# Editing a minibinder against a Pseudomonadota hemagglutinin

Target, hemagglutinin from Pseudomonadota: MNDTDAVNYAQLKRSVEEANTYTDQKMGEMNSKIKGVENKMSGGIASAMAMAGLPQAYAPGANMTSIAGGTFNGESAVAIGVSMVSESGGWVYKLQGTSNSQGDYSAAIGAGFQW

Starting minibinder: SIRGFAEFTMKQAKRLARENPGSELIRMALVAMLETLGDSIAEFDPDNLDVAIELYESAIEIRNQ

In silico complex, binder last:
């Protein structure tokens, strides 16, 4: 093996190591993006859990203001609700708003008729 | 009525915002609530657009606290 062959082998080895380093860097970047998506989705789930915990007004002519909290996978949320039952008792309306630890907010509105 | 529900909602949102002046979580939940009802009225009950505007104005007031 001459000196030229030794230098070419060293260059090849270095190129392989650089490619491996680049691949490891890109895998790390992908993992960070995946974690960010998981946190955002966990916050959304916490918001939905908080909304599910909100009670509503039940009696004819009644109104209710309510609050609930939710947690999921390290994220948390608060939900606030208002609801109203018509004087006849047939119609129920509710409106919910949430905010979570990811800085996201959401809302829901519903109406129902009972007989 | 939808107008009565909107008025009740705005009254309660303003009260809760006053009672919780340092809570960003509560304030943004209230804003989301008010804006959503305003959007629903503007889309499905445009004869009450004045109420939707009031809902949006209330949301802006709370957001800027």
């Amino acid at each position: 093996m001459n000196d030229t062959d030794a230098v070419n082998y060293a260059q090849l080895k270095r190129s392989v190591e650089e490619a491996n380093t680049y691949t490891d860097q890109k895998m790390g970047e992908m993992n960070s993006k995946i974690k960010g998506v998981e946190n955002k989705m966990s916050g959304g789930i916490a918001s939905a859990m908080a909304m599910a915990g909100l009670p509503q007004a039940y009696a004819p002519g009644a109104n209710m203001t309510s609050i609930a909290g939710g947690t999921f996978n390290g994220e948390s949320a608060v939900a606030i609700g208002v609801s109203m039952v018509s004087e006849s008792g047939g119609w129920v309306y509710k409106l919910q708003g949430t905010s979570n630890s990811q800085g996201d907010y959401s809302a829901a509105i519903g109406a129902g008729f009972q007989w | 009525s939808i107008r009565g529900f909107a008025e009740f909602t705005m009254k309660q949102a303003k009260r809760l915002a006053r009672e919780n002046p340092g809570s960003e979580l509560i304030r943004m939940a209230l804003v989301a609530m008010l804006e959503t009802l305003g959007d629903s009225i503007a889309e499905f009950d445009p004869d009450n657009l004045d109420v939707a505007i009031e809902l949006y104005e209330s949301a802006i007031e709370i957001r800027n606290q």

All structures and binding effects described here are computed, not measured.

## The two contact helices

The mutant L25Q/M33I, with both edits in the binder's second helix, underperforms the starting design in silico. Gln25 keeps leucine's contacts with the target's Val78 and Ser99 but loses Asn100. Ile33 retains the target's Leu95 and meets Ile80, Gln96 and Gly97, while both it and the binder's Thr9 lose Val82. Either edit could be responsible, and the starting design remains the incumbent.

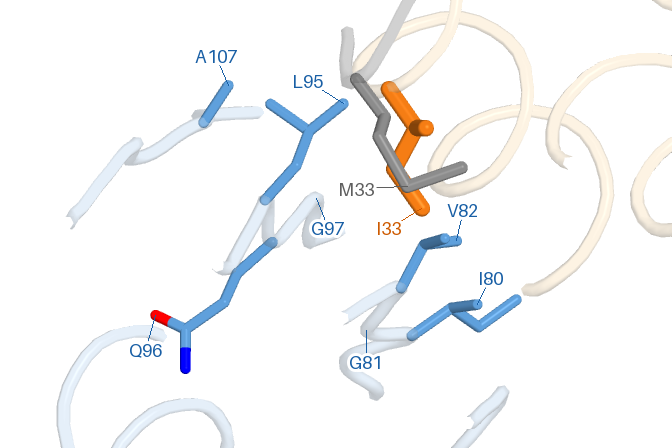
M33I beside the target's Ile80, Val82, Leu95 and Gly97, with the old side chain gray, the new one orange and target residues blue. In every panel, a dashed line is a polar contact in that particular model; only those that persist from model to model count as bonds in the text.

With G4E/L25H, predicted affinity rises. Position 4, in the first helix, only grazes the target's Met84 as either glycine or glutamate, although glutamate generally suits a helix better. His25 gives up leucine's contacts with the target's Val78 and Asn100, but rests against Ser99 and hydrogen-bonds to it, which a leucine side chain cannot do. That bond is a plausible source of the gain, and both edits are carried forward.

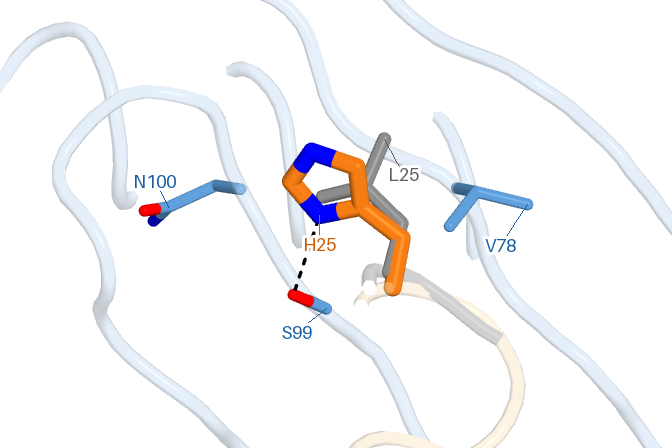
L25H with the target's Val78, Ser99 and Asn100.

A32V/M33F is predicted to be very harmful. In the incumbent, Ala32 lies lightly against the target's Tyr105, Ser106 and Ala107, and Met33 spreads across Ile80, Val82, Leu95, Gln96 and Gly97. The mutant cannot be placed reliably on the target, so its contacts are unknown. A rigid ring may fit poorly where flexible methionine lay, and β-branched valine is a weaker helix former than alanine.

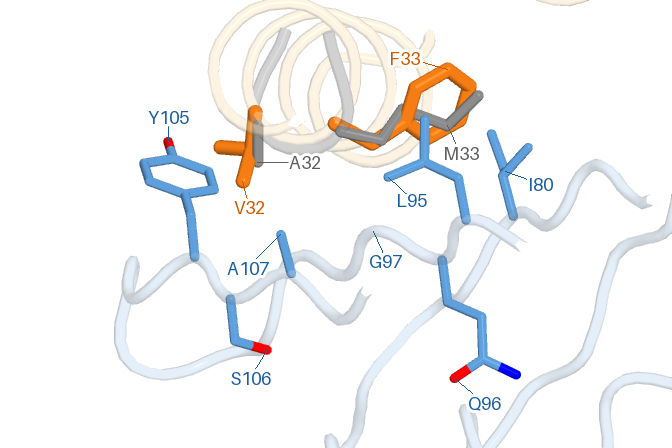
M33F and A32V near the target's Ile80, Leu95, Tyr105 and Ala107.

Predicted affinity falls steeply for F5I/Q12H/I26M, which also yields no trustworthy complex. The edits disturb three interactions. The binder's Phe5 covers the target's Val82, Ser83, Met84, Tyr93, Lys94 and Leu95; its Gln12 hydrogen-bonds to Thr65; and its Ile26 leans on Ile80. Losing the broad aromatic face across two target strands is a likely cause, though not one separated from the others.

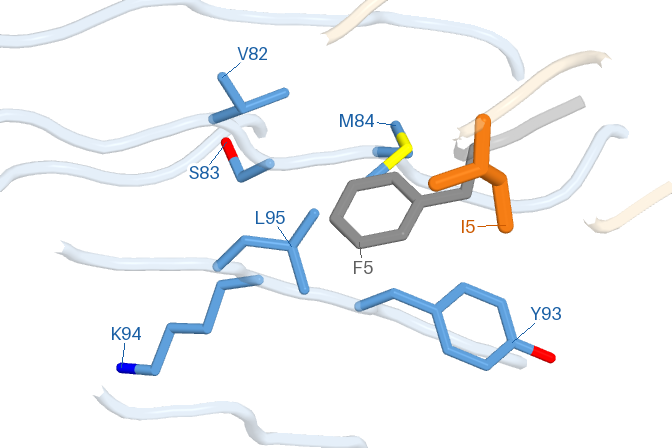
F5I among the target's Val82, Met84, Tyr93 and Leu95.

## Around the target's Thr65 and Ser99

The mutant E4S/Q12L/L37F underperforms the incumbent in silico. Ser4 brushes the target's Met84 much as glutamate did. Leu12 lies against the target's Thr65 and Val82 but cannot keep the hydrogen bond. Phe37 holds the target's Leu95 and adds Ile109, which the binder's Ser40 now reaches too. In the first helix, however, Phe8 loses the target's Met84 and Thr9 loses Val82. The added nonpolar contact apparently does not repay these losses.

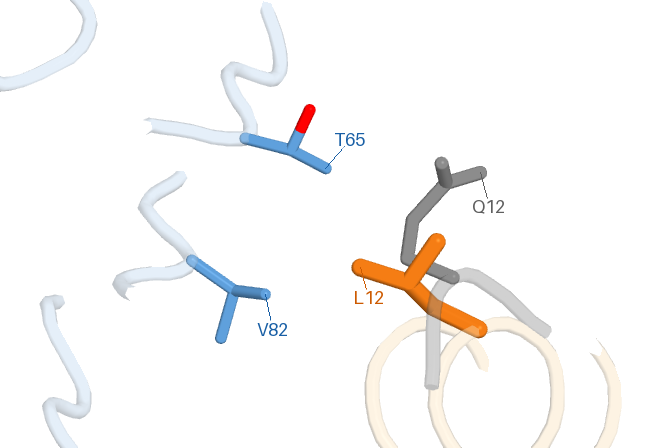
Q12L with the target's Thr65 and Val82.

H25I/A32Y brings a large fall in predicted affinity. Ile25 still touches the target's Ser99, but the hydrogen bond is gone. Tyr32 sits more firmly than alanine on the target's Tyr105 and Ser106, though it no longer touches Ala107. The missing bond, an awkward fit of the ring, or both could account for the result.

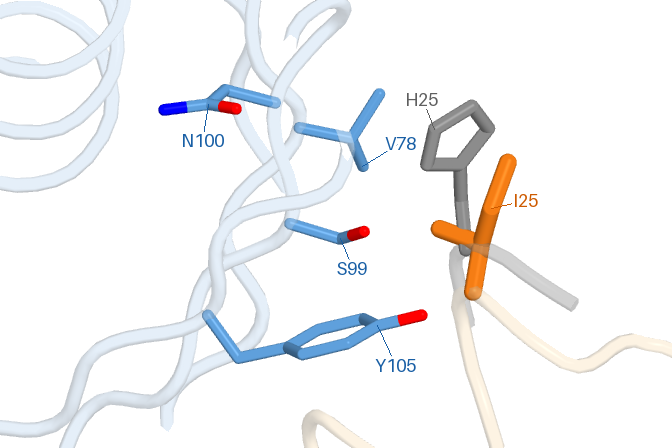
H25I near the target's Val78, Ser99, Asn100 and Tyr105.

Q12E/D39N is predicted to be helpful and becomes the incumbent. Glu12 preserves the hydrogen bond to the target's Thr65, and a carboxylate can be a stronger acceptor than an amide of the same length. Position 39, in the second helix, has no lasting contact with the target before or after. Elsewhere, the binder's Phe8 gains the target's Met64, and its Thr36 gains Leu95.

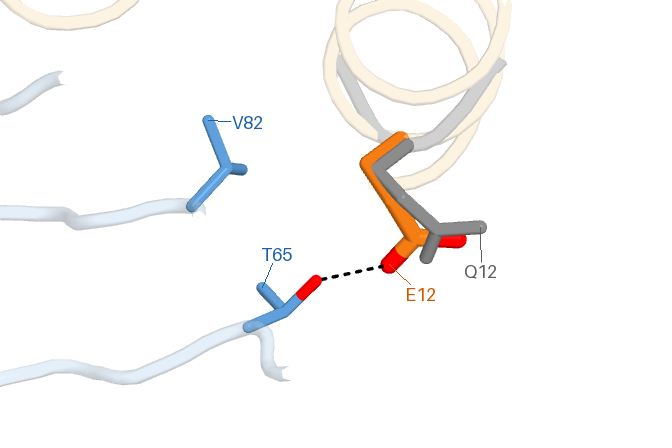
Q12E with the target's Thr65 and Val82.

Predicted affinity falls with E12Q/N48Q. Gln12 now only skims the target's Thr65 and Val82, without the hydrogen bond. The binder's Phe8 and Thr36 lose their new contacts, and its Glu4 eases away from the target's Met84. Position 48 lies in a loop that makes no steady contact in either form. Since Asn39 is still present, this reversal points to Glu12 as the useful half of the previous pair, although N48Q keeps it from being a clean test.

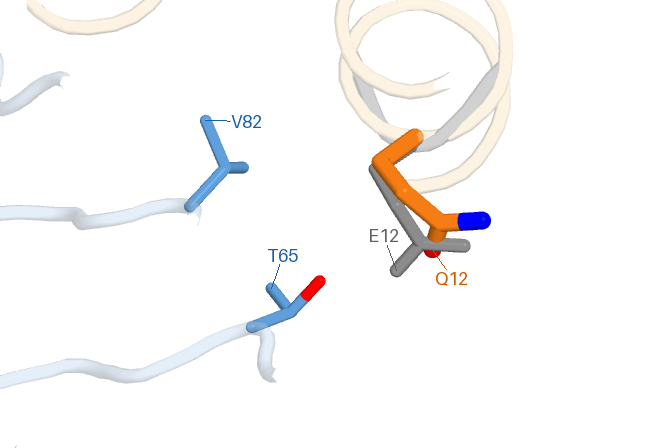
E12Q with the target's Thr65 and Val82.

## The ends of the contact helices

E4D/F5P/R15Q, all in the first helix, underperforms by a wide margin in silico. Pro5 keeps only a faint touch on the target's Met84 from the whole patch that phenylalanine covered. Asp4 loses the target's Met84, and Gln15 loses arginine's light contact with Thr65. The binder's Ile2 leaves the target's Tyr93, its Phe8 leaves Met64, and its Thr9 shifts from Val82 to Leu95. Proline removes both the aromatic ring and a backbone hydrogen-bond donor, making it the likeliest cause.

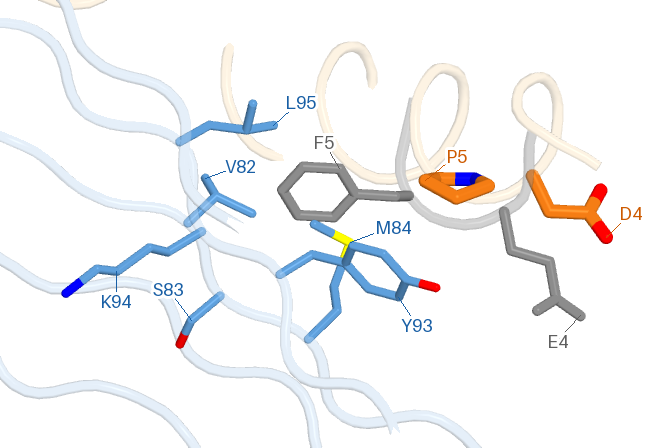
F5P and E4D near the target's Val82, Met84, Tyr93 and Leu95.

The mutant I2M/A32R/L55A outperforms the incumbent in silico and replaces it. Met2 rests on the target's Tyr93, as isoleucine did, and position 55, in the third helix, stays clear of the target. Alanine at position 32 lay against only the target's Tyr105, whereas arginine extends over Tyr105, Ser106 and Ala107. Its flexible chain may follow the strand while leaving the charged tip in water, though no mutant tests this edit alone. The binder's Glu12 also settles onto the target's Thr65 and Val82, and its Ser40 onto Ile109, while contacts with Met84, Met64 and Gly97 loosen.

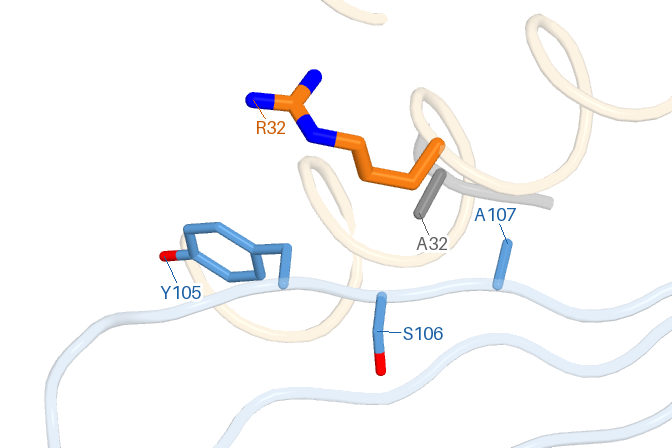
A32R with the target's Tyr105, Ser106 and Ala107.

For L37Y/S40M, late in the second helix, predicted affinity drops sharply. Leu37 only grazed the target's Leu95 and Ile109; tyrosine presses on Leu95, and Met40 takes over serine's contact with Ile109. The binder's Glu4 regains the target's Met84, but its Thr36 loses Leu95 and its Glu12 no longer lies closely against Thr65 and Val82. Two larger side chains together may push the helices out of their favored position.

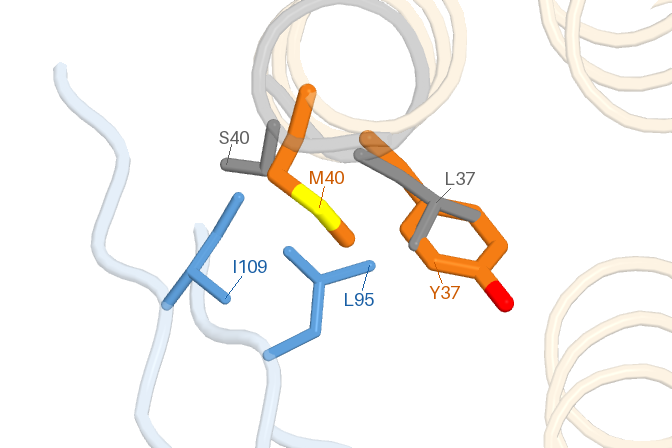
L37Y and S40M with the target's Leu95 and Ile109.

S1K/E4S is predicted to be strongly harmful. At the binder's N-terminus, position 1 just reaches the target's Tyr93 and position 4 just reaches Met84, both before and after. The visible loss lies farther along the helix, where Glu12 loosens against the target's Thr65 and Val82. The edits make the helix start more positive, which generally destabilizes it, but the contacts do not explain so large an effect.

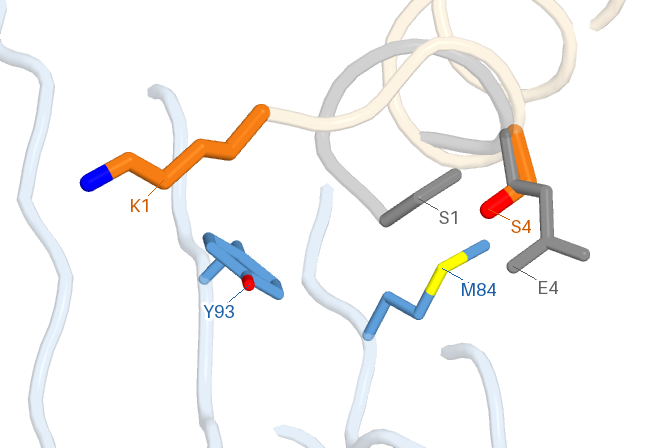
S1K and E4S near the target's Met84 and Tyr93, with the old binder laid onto the new pose.

## The central strands and their margins

E12D/H25W/L37V falls far short of the incumbent in silico. Asp12 still hydrogen-bonds to the target's Thr65 but, being one carbon shorter, loses the snug fit against Thr65 and Val82. Trp25 touches the target's Val78 and Ser99 without histidine's hydrogen bond, and Val37 contacts Ile109 but not Leu95. The binder's Ala29 gains the target's Gly97, while its Phe8 loses Met84. Both polar contact sites are altered, so the cost cannot be assigned to one.

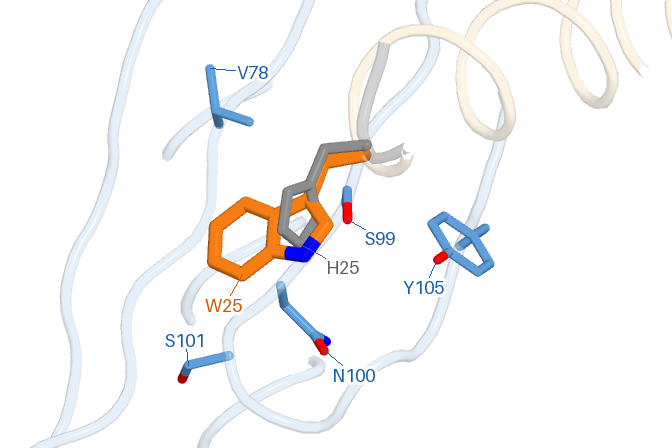
H25W near the target's Val78, Ser99, Asn100 and Tyr105.

Predicted affinity falls heavily with F5Q/F8H/A29G, and no dependable binding arrangement emerges. Polar side chains replace both the binder's Phe5 and its Phe8, which lay over the target's Asn63, Val82 and Met84. Glycine removes the methyl group that met the target's Thr98 and tends to loosen a helix. The mutant probably gives up too much hydrophobic surface at once.

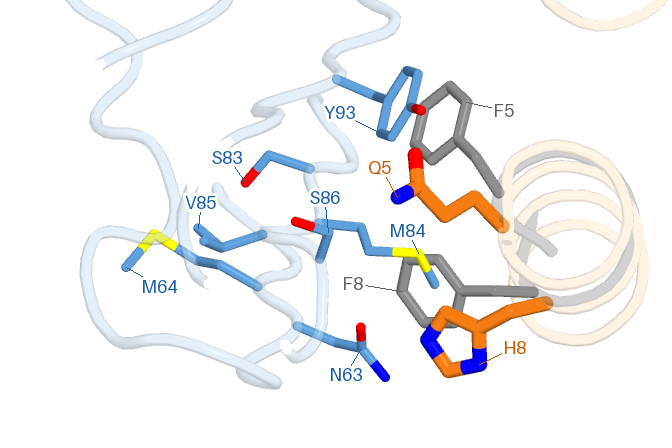
F5Q and F8H near the target's Asn63, Met64, Met84 and Tyr93, with the mutant laid onto the earlier design's pose.

E4H/L16I is predicted to be harmless but brings no gain, so the incumbent stays. His4 skims the target's Met84 as glutamate did. Farther along the first helix, Ile16 exchanges leucine's firm contact with the target's Thr65 for light ones with Thr65 and Ile80. Both positions appear to allow some variation, and a negative charge at position 4 is evidently not essential.

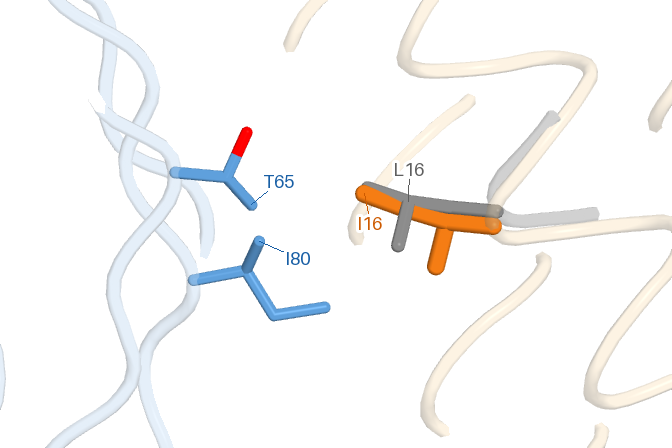
L16I with the target's Thr65 and Ile80.

With E24Q/L37M, predicted affinity is essentially unchanged, and neither edit is kept. Position 24, early in the second helix, brushes the target's Tyr105 as either acid or amide. Met37 fits more closely than leucine against the target's Leu95 and Ile109. A flexible nonpolar chain seems to be accommodated here, but closer contact does not guarantee a better design.

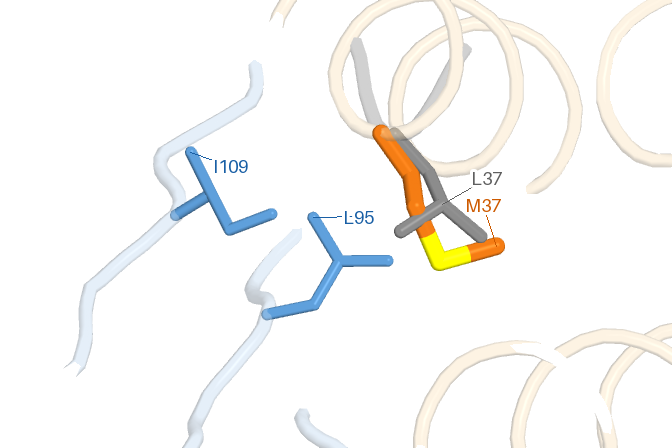
L37M with the target's Leu95 and Ile109.

The mutant M2Y/F5L underperforms badly in silico. Tyr2 leaves the target's Tyr93 and only glances off Ile109, while Leu5 retains just Met84 from phenylalanine's patch. The binder's Thr9 and Leu37 move onto the target's Leu95 and its Phe8 onto Met64, but its Glu12 loses Val82 and its Met33 loses Gly97. This rearrangement suggests that hydrophobicity alone is not enough at position 5, although Tyr2 may share responsibility.

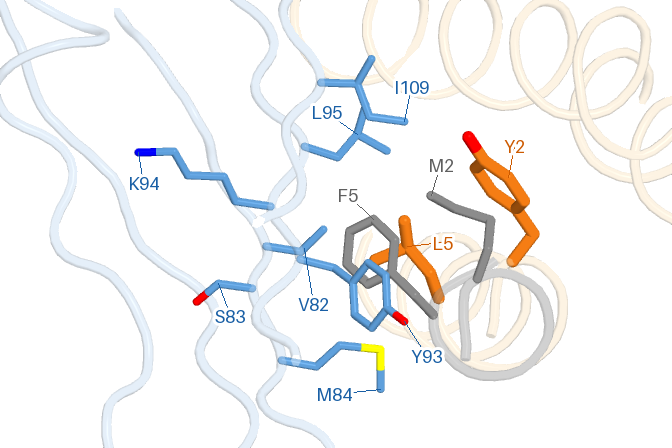
F5L and M2Y near the target's Met84, Tyr93, Leu95 and Ile109.

## What the target asks of a binder

The best design carries I2M/G4E/Q12E/L25H/A32R/D39N/L55A. It far outperforms the starting design in silico, and its interface is predicted with confidence.

Final sequence: SMREFAEFTMKEAKRLARENPGSEHIRMALVRMLETLGNSIAEFDPDNLDVAIEAYESAIEIRNQ

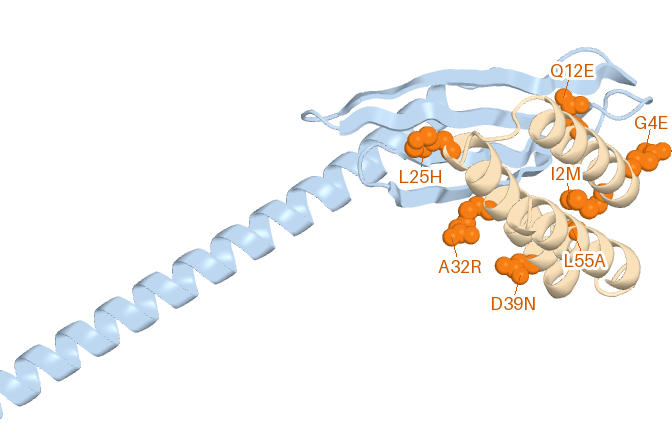
The final complex, with the target pale blue, the binder pale orange and side chains that differ from the start as orange spheres.

The predictions favor two helices laid across the target's strands around a hydrophobic core. The binder's Phe5 covers the target's Val82 to Met84 and Tyr93 to Leu95, supported by Met2, Phe8 and Thr9. From the second helix, flexible Met33 spans the target's Ile80, Val82 and Leu95 to Gly97, flanked by Ala29, Leu30 and Thr36.

At the margins, the predictions favor polar side chains with suitable reach: glutamate at binder position 12 to hydrogen-bond to the target's Thr65, histidine at 25 to bond to Ser99, and arginine at 32 to lie along Tyr105 to Ala107. Binder positions 4, 16, 24 and 37 tolerate histidine, isoleucine, glutamine and methionine, respectively.

The predictions disfavor mutants that replace the binder's Phe5 or Met33, give up either hydrogen bond, shorten Glu12, put serine at position 4, or place an aromatic ring at 32 or 37. Every mutant combines several edits, so these preferences are inferences, best supported where they recur, as at positions 5, 12 and 25.